# A minibinder at the surface of a RelE/ParE toxin

We began with a 94-residue minibinder that laid two strands and two flanking helices against its target, a type II toxin-antitoxin system RelE/ParE family toxin from Bacillota.

Target sequence: MYSLVLSKSSQKFLKKISDKGLMDKIRTELARIKEDYTIGSRKTGDLKGFWSLDVYYNKTNYEICYELIEDKGKFILVVLIGTRENFYKEVKRYIKTKH

Starting design: VNFDALLSEEDREDLLENLEDIVEKAEAKKGKLSKKKRKELIKKAKEIIKFVKKPGITYREVFNRLKPLSDSFGLPVIVYDGIIYFSSWELFYQ

This is the structural model for those sequences.
Amino acid sequence: MYSLVLSKSSQKFLKKISDKGLMDKIRTELARIKEDYTIGSRKTGDLKGFWSLDVYYNKTNYEICYELIEDKGKFILVVLIGTRENFYKEVKRYIKTKH
Amino acid sequence: VNFDALLSEEDREDLLENLEDIVEKAEAKKGKLSKKKRKELIKKAKEIIKFVKKPGITYREVFNRLKPLSDSFGLPVIVYDGIIYFSSWELFYQ
Repeated sequence: MYSLVLSKSSQKFLKKISDKGLMDKIRTELARIKEDYTIGSRKTGDLKGFWSLDVYYNKTNYEICYELIEDKGKFILVVLIGTRENFYKEVKRYIKTKH
Repeated sequence: VNFDALLSEEDREDLLENLEDIVEKAEAKKGKLSKKKRKELIKKAKEIIKFVKKPGITYREVFNRLKPLSDSFGLPVIVYDGIIYFSSWELFYQ
């Protein structure tokens, strides 16, 4: 069973949410990812090694990007949550600054 | 990050924000903890907050304080690519 860990960026995104319906929707989808990470789409190319799940709420597309970490346990690291428009660029920025 | 390096001010602020949120949610009786475990979590989290506010502490010292909290309460803490990731989601939302 995987444990789920949120990145700093993901936690900041969640703290900015004022719409309880959106928060509940994202919370539900995070729980679903924890139960079965394969419900998302495996990324390829520049984003190889990452997964993403689209979350549609109130006419806005959100995206959850995560990766699997099996170093000293089984973890899902949620690296970014955001709107779909800038998501690809933000994940690539994460990869470039990841050390 | 070098584990023997001093905790940066940015990471200190992020850790404090996260720990204070844990205390806040525990005081609001969020999550599925028993009353006894809830009080224990609040006490231990406040002790870590006090420690993290001290100057001259290392990432190793922070991890060594967070790991027992993680083990006792199911609060995921990992080190990945030299970064300590710590979040309370597992505790309060599942």

The structures here were modeled, so every effect on binding is a prediction rather than a measurement.

The binder's first helix offered Asp14 and Glu17 to target Lys8 and Lys15. Its strands covered a hydrophobic patch of target Val5, Ile69, Phe75 and Leu77. From its fourth helix, Trp89 rested on target Leu6 and Leu30, while Glu90 paired with target Lys34. Each variant was built from the best design so far, which we will call the reference.

## The strands and their flanking helices

The P76Y/E90K/Y93K variant was compared with the starting design, and its predicted binding was judged far worse. Binder Pro76 had touched target Val5, Tyr93 had leaned on target Arg27, and Glu90 had held target Lys34 and the Leu4 backbone. The variant had no reliable placement, but new lysines near Arg27 and Lys34 may have been repelled.

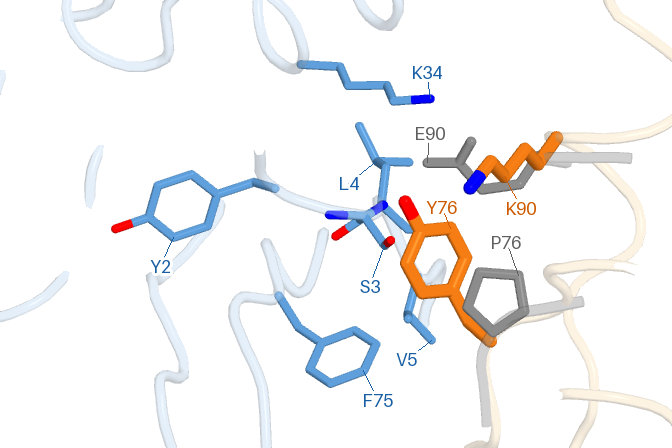
P76Y and E90K, laid onto the earlier pose near target Val5 and Lys34, with old side chains gray, new ones orange and target residues blue. Dashes in these pictures mark polar contacts in a single prediction; the text goes by what most predictions agree on, which may be fewer bonds.

When introduced into the binder, E17N/I78V/E90G was predicted to impair binding severely. It removed the charges that had paired with target Lys15 and Lys34 and shortened the side chain covering target Val5 and Phe75. No dependable arrangement emerged, and any of these losses could have mattered.

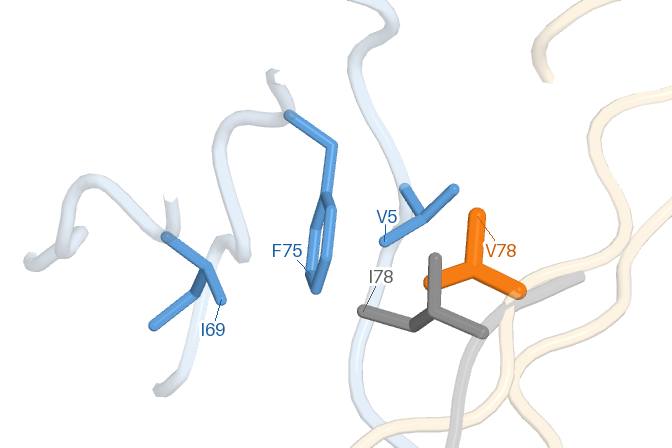
I78V beside target Val5, Ile69 and Phe75.

The D14E/D81N/F86L variant was expected to bind less avidly than the reference. The original residues had met target Lys8, Lys98 and His99 and, through the backbone of binder Phe86, target Gln11. The changes were fairly conservative, and with the new pose uncertain, the cause remained open.

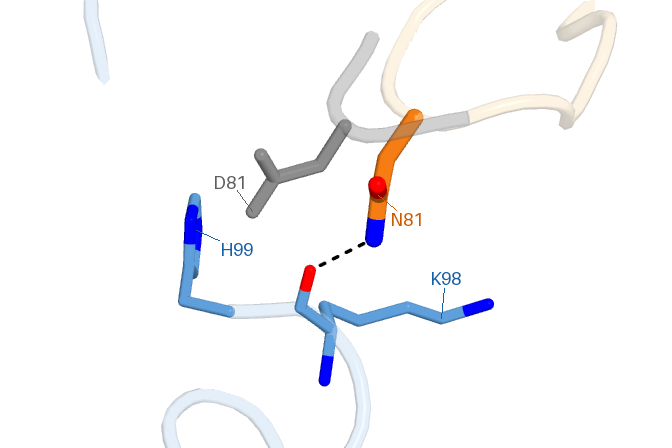
D81N near target Lys98 and His99.

Set against the reference, P76N/Y80M/D81Y was judged worse in modeled binding. Binder Tyr80 had hydrogen-bonded to target Glu67 and Lys98, a job methionine could hardly take over. The other changes altered residues facing target Val5, Lys98 and His99, and no clear pose was available to sort out their roles.

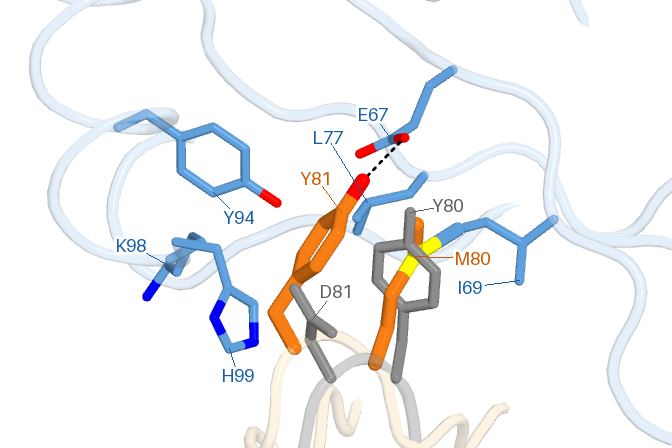
Y80M and D81Y around target Glu67, Lys98 and His99.

Introducing I78K/Y80L/E90Q greatly impaired predicted binding. It put a charge where isoleucine had covered target Val5 and Phe75, removed the hydroxyl that reached target Glu67, and neutralized the partner of target Lys34. Each was a plausible cost, although the new contacts could not be established.

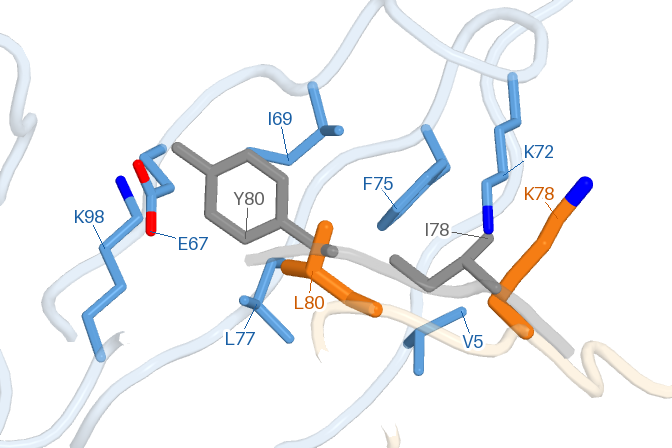
I78K and Y80L near target Val5, Glu67 and Phe75.

The I78Y/Y80M variant was predicted to hold the target less tightly than the reference. Its placement was again uncertain. Tyrosine may have been too bulky for the spot beside target Val5 and Phe75, while methionine gave up the hydrogen-bonding hydroxyl of binder Tyr80.

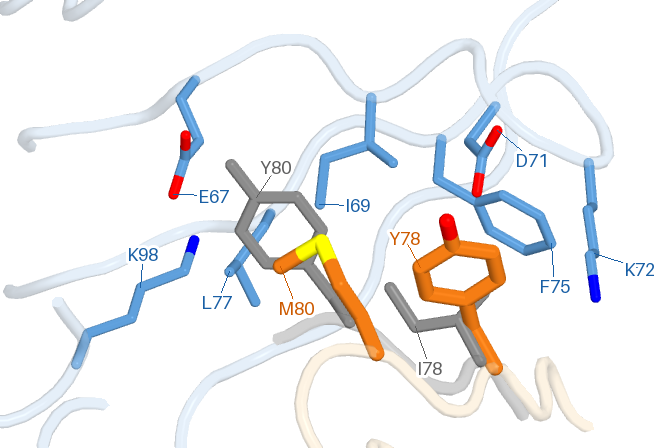
I78Y and Y80M beside target Glu67, Ile69 and Phe75.

We next come to D14L/I78F, whose computed binding was judged far worse than the reference's. Leucine could not keep the salt bridge from binder Asp14 to target Lys8, and a rigid ring may have fitted poorly where binder Ile78 had sat. Without a trustworthy pose, both explanations stayed tentative.

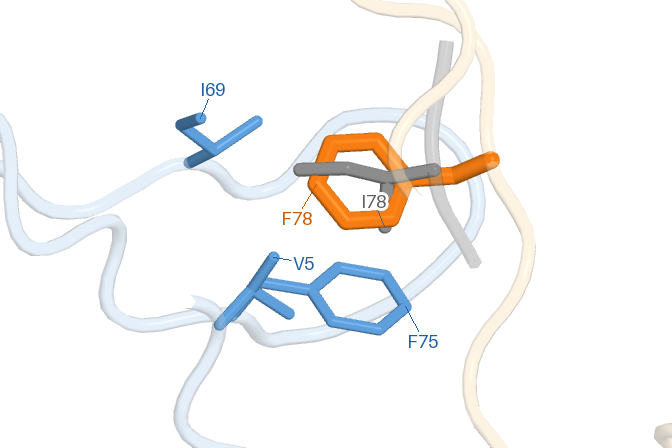
I78F with target Val5, Ile69 and Phe75.

Placed in the binder, K25L/P76K/W89Y was predicted to improve binding greatly, and this variant became the reference. Binder Tyr89 kept the tryptophan's contacts with target Leu6 and Leu30 and added Leu4 and Leu14, suggesting that the smaller ring settled better among these leucines. Binder Lys76 reached target Ser3 as well as Val5, while Leu25 made no lasting contact. Elsewhere, binder Asp21 gained a salt bridge to target Lys15, and binder Asn18 lost its hydrogen bond to target Gln11. The credit belonged to the set as a whole.

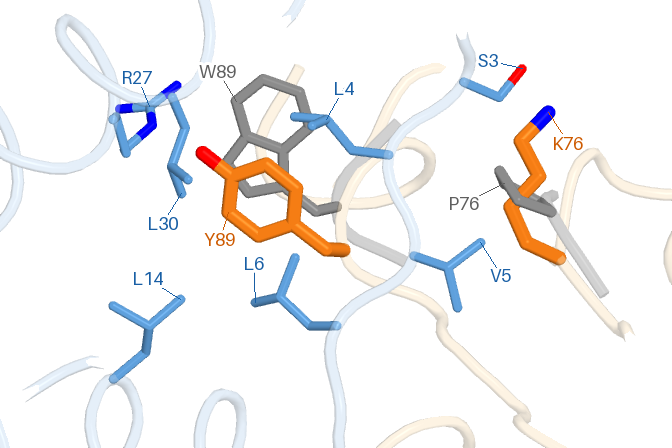
W89Y and P76K among target Ser3, Leu4, Val5, Leu6, Leu14 and Leu30.

## The first helix and the surfaces around it

The D11N/N18V variant was expected to bind more avidly than this new reference, and it was carried forward. Binder Asn18 had only grazed target Lys8 and Gln11, whereas valine nestled against both, probably using the nonpolar stretches of their side chains. Binder Glu17 traded its salt bridge with target Lys15 for one with Lys12. Binder position 11 had no consistent contact either way, though an indirect contribution remained possible.

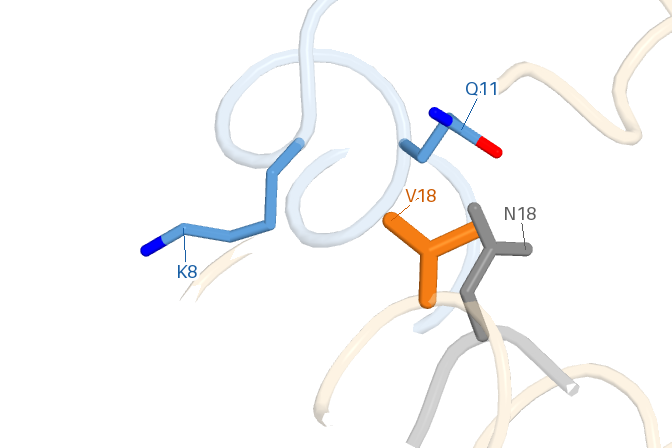
N18V next to target Lys8 and Gln11.

Y80R/S87G was weighed against the reference, and its predicted binding came out far worse. Binder Arg80 formed a salt bridge with target Glu67 but lost the tyrosine's packing against target Leu77 and Lys98. Binder Gly87 scarcely met the target, where serine had hydrogen-bonded to the target's Leu6 backbone. Apparently a new charge pair could not repay the loss of close fit.

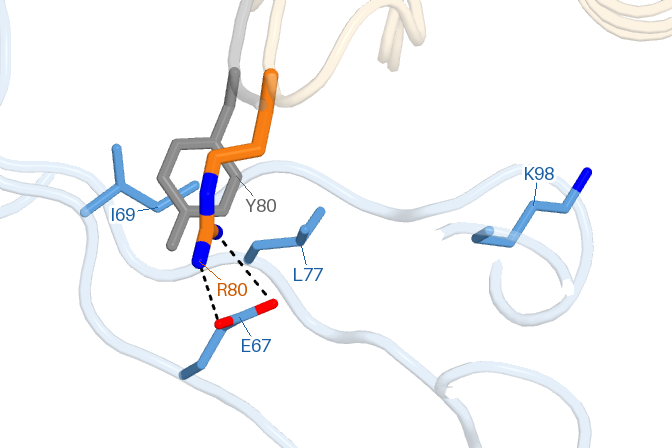
Y80R among target Glu67, Ile69, Leu77 and Lys98.

Introducing D21E/E24N sharply weakened modeled binding. Binder Asp21 had formed salt bridges with target Lys12 and Lys15, and binder Glu24 had also paired with Lys15. Neither replacement kept a stable contact. Glutamate preserved the charge at position 21, so reach and geometry may have mattered as well.

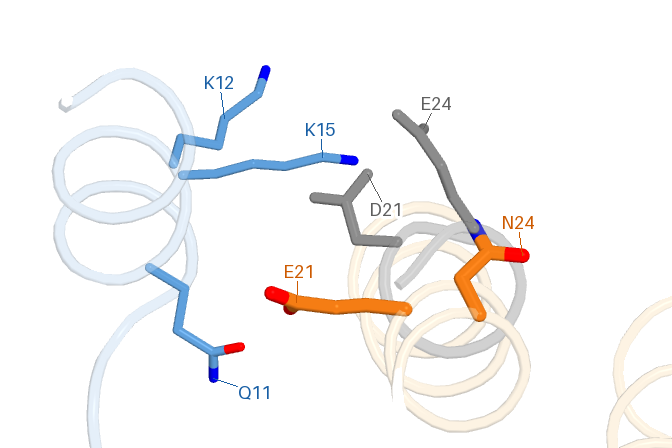
D21E and E24N near target Lys12 and Lys15.

The D14Y/E17W/Y89E variant was predicted to bind far less avidly than the reference. The new aromatic rings found packing, but gave up their positions' salt bridges to target Lys8 and Lys12. Binder Glu89 paired with target Arg27 while losing target Leu4, Leu14 and Leu30. A carboxylate was probably a poor match for that oily surface.

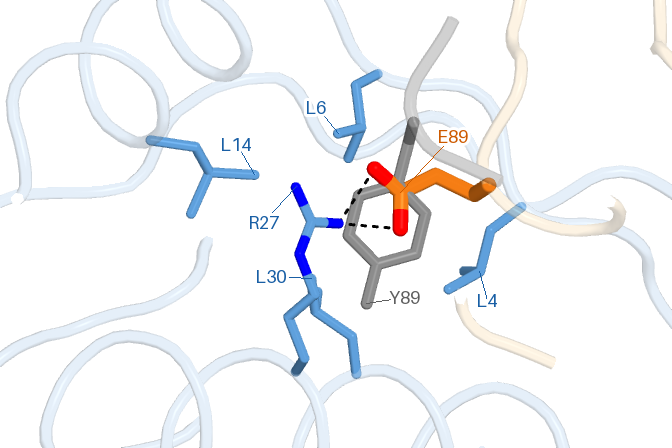
Y89E with target Leu4, Leu6, Leu14, Arg27 and Leu30.

Compared with the reference, E24W/Y80F/Y93F was judged about equivalent in predicted binding, and it was not kept. Binder Trp24 lay against target Lys15 in place of a salt bridge. Binder Phe80 lost the hydrogen bond to target Glu67 but still packed there, and Phe93 retained target Leu14 and the backbone hydrogen bond to target Arg27. The rings may have mattered more than their hydroxyls, although gains and losses could have canceled.

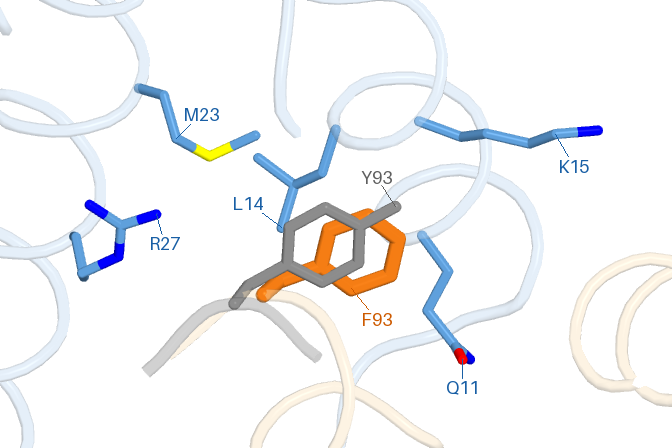
Y93F near target Leu14, Lys15, Met23 and Arg27.

When made in the binder, D14S/E17K/V18L impaired computed binding. Binder Leu18 touched the same residues as valine had, but positions 14 and 17 lost their salt bridges to target Lys8 and Lys12. Binder Lys17 also sat close to target Lys15, so repulsion probably added to the cost.

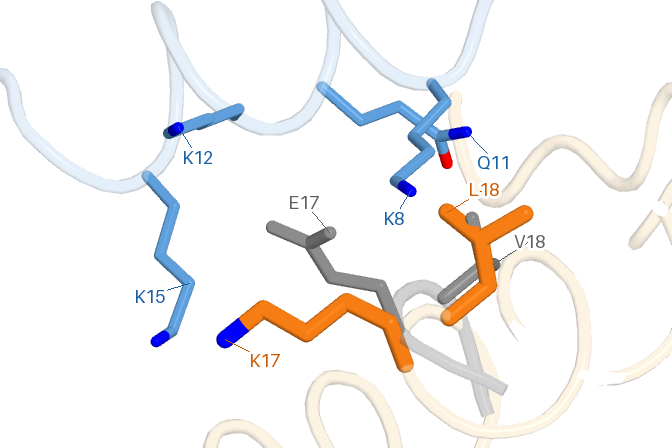
E17K and V18L facing target Lys8, Gln11, Lys12 and Lys15.

The D14T/V18D variant was expected to bind more weakly than the reference. Binder Thr14 still touched target Lys8, and Asp18 took up a salt bridge to it. However, valine's packing disappeared, as did the backbone hydrogen bond from binder Phe86 to target Gln11. Moving the acid along the helix seemed a poor trade for a snug hydrophobic contact.

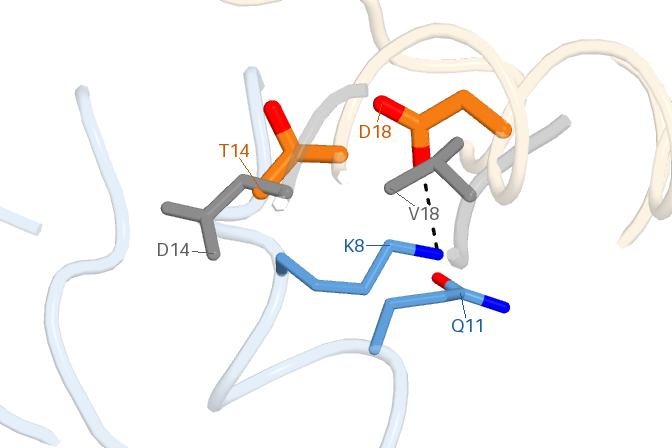
V18D and D14T beside target Lys8 and Gln11.

## The loop between the strands and the helices on either side

E47K/V52L/D81E was assessed against the reference, and its predicted binding was judged better, so all three changes were carried forward. Binder Glu81 kept the packing and salt bridge that aspartate had made with target Lys98, and positions 47 and 52, in the second helix, had no regular contact with the target. Elsewhere, binder Glu24 and Leu25 settled against target Lys15, while binder Glu90 lost its salt bridge to target Lys34. Contacts at the changed positions did not explain the gain, which may have come from a subtle shift in the fold.

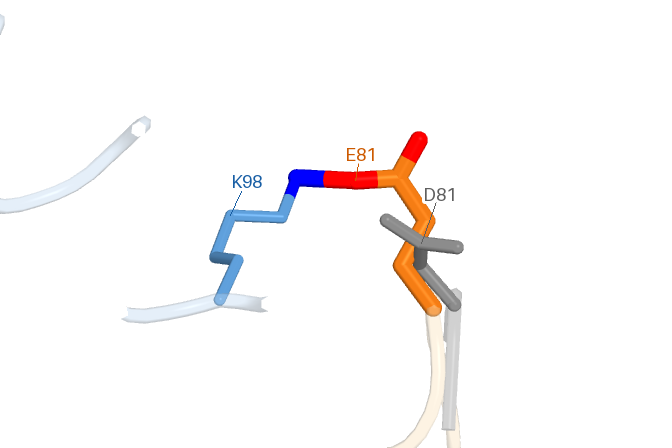
D81E next to target Lys98.

Introducing E17D/E90M was predicted to impair binding. The shorter binder Asp17 kept a salt bridge to target Lys8 but lost the one to Lys12, perhaps for lack of reach. Binder position 90 made only glancing contact before and after, which pointed toward the first helix without proving it responsible.

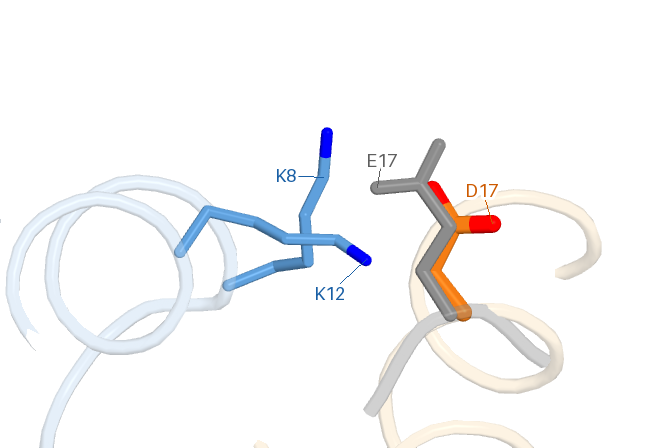
E17D with target Lys8 and Lys12.

The Y85L/Y89W/Q94Y variant was expected to bind much less avidly than the reference. Binder Leu85 still touched target Leu77, but lost target Ser7 and the hydrogen bond to target Tyr94. The binder's own residue 94 lost its backbone hydrogen bond to target Arg27. Binder Trp89 met the same leucines as tyrosine had, so the return to tryptophan could not be singled out.

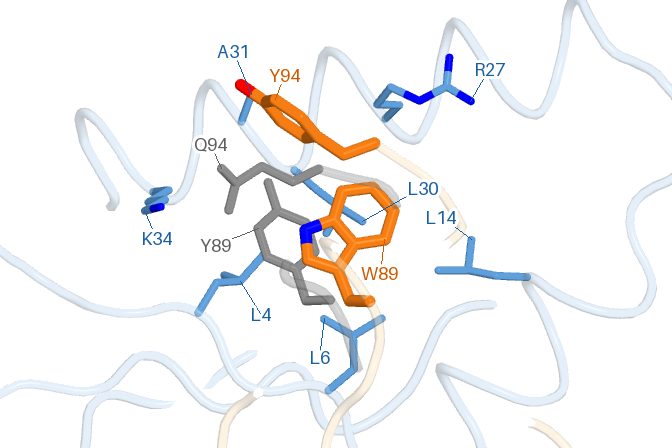
Y89W and Q94Y near target Leu4, Leu6, Arg27 and Leu30.

L25Q/I83L/E90M was set against the reference, and its modeled binding was judged far worse. Binder Gln25 let go of target Lys15, while nearby Asp21 lost its salt bridge to target Lys12. Binder Leu83 still rested on target Lys98, and Met90 only brushed target Lys34. A loosened first helix was one plausible reading, though the contacts did not fully explain so large a drop.

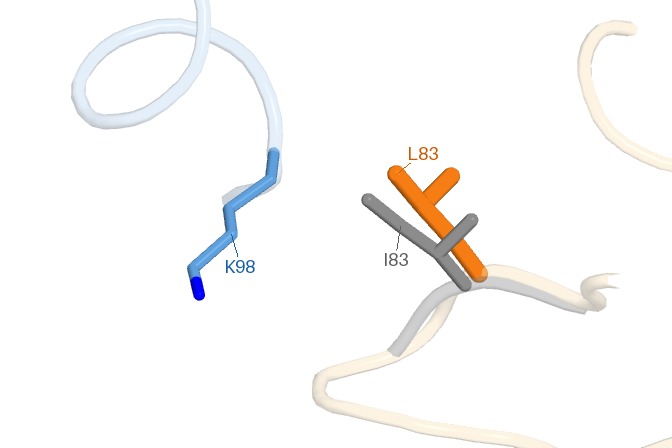
I83L beside target Lys98.

## The whole interface

The best design carried D11N/N18V/K25L/E47K/V52L/P76K/D81E/W89Y. It was predicted to bind far better than the starting design, and its interface was modeled with confidence.

Final design: VNFDALLSEENREDLLEVLEDIVELAEAKKGKLSKKKRKELIKKAKKIIKFLKKPGITYREVFNRLKPLSDSFGLKVIVYEGIIYFSSYELFYQ

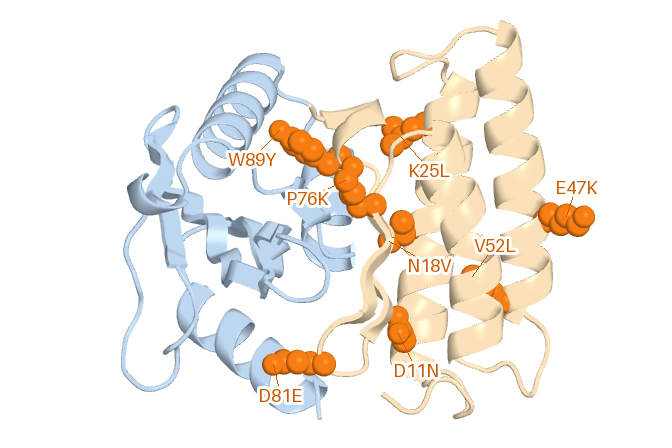
The final complex, with the target pale blue, the binder pale orange and side chains that differ from the start shown as orange spheres.

So what did this target want from a binder? Facing target Lys8, Lys12 and Lys15, the predictions favored an acidic stripe of binder Asp14, Glu17, Asp21 and Glu24, with Val18 and Leu25 supplying hydrophobic packing. Length appeared to count alongside charge, since swapping one acid for the other at position 17 or 21 came with lost salt bridges.

Across the strands, they favored binder Lys76 and a branched Ile78 over target Val5, an aromatic ring at position 80, and Glu81 and Ile83 against target Lys98. Binder Tyr85 and Ser87 combined packing with hydrogen bonds, to target Tyr94 and the Leu6 backbone respectively. In the fourth helix, the preference was for Tyr89 among the target's leucines and an aromatic residue at 93 beside target Leu14.

Because changes always came in groups, these preferences remained inferences. With that caution, the predictions argued against stripping or reversing the first helix's negative charge, replacing binder Ile78 with a ring or a charge, putting acids at positions 18 or 89, and giving up the rings at 80 and 85 or the serine at 87. A new salt bridge seemed a poor bargain wherever it displaced close hydrophobic packing.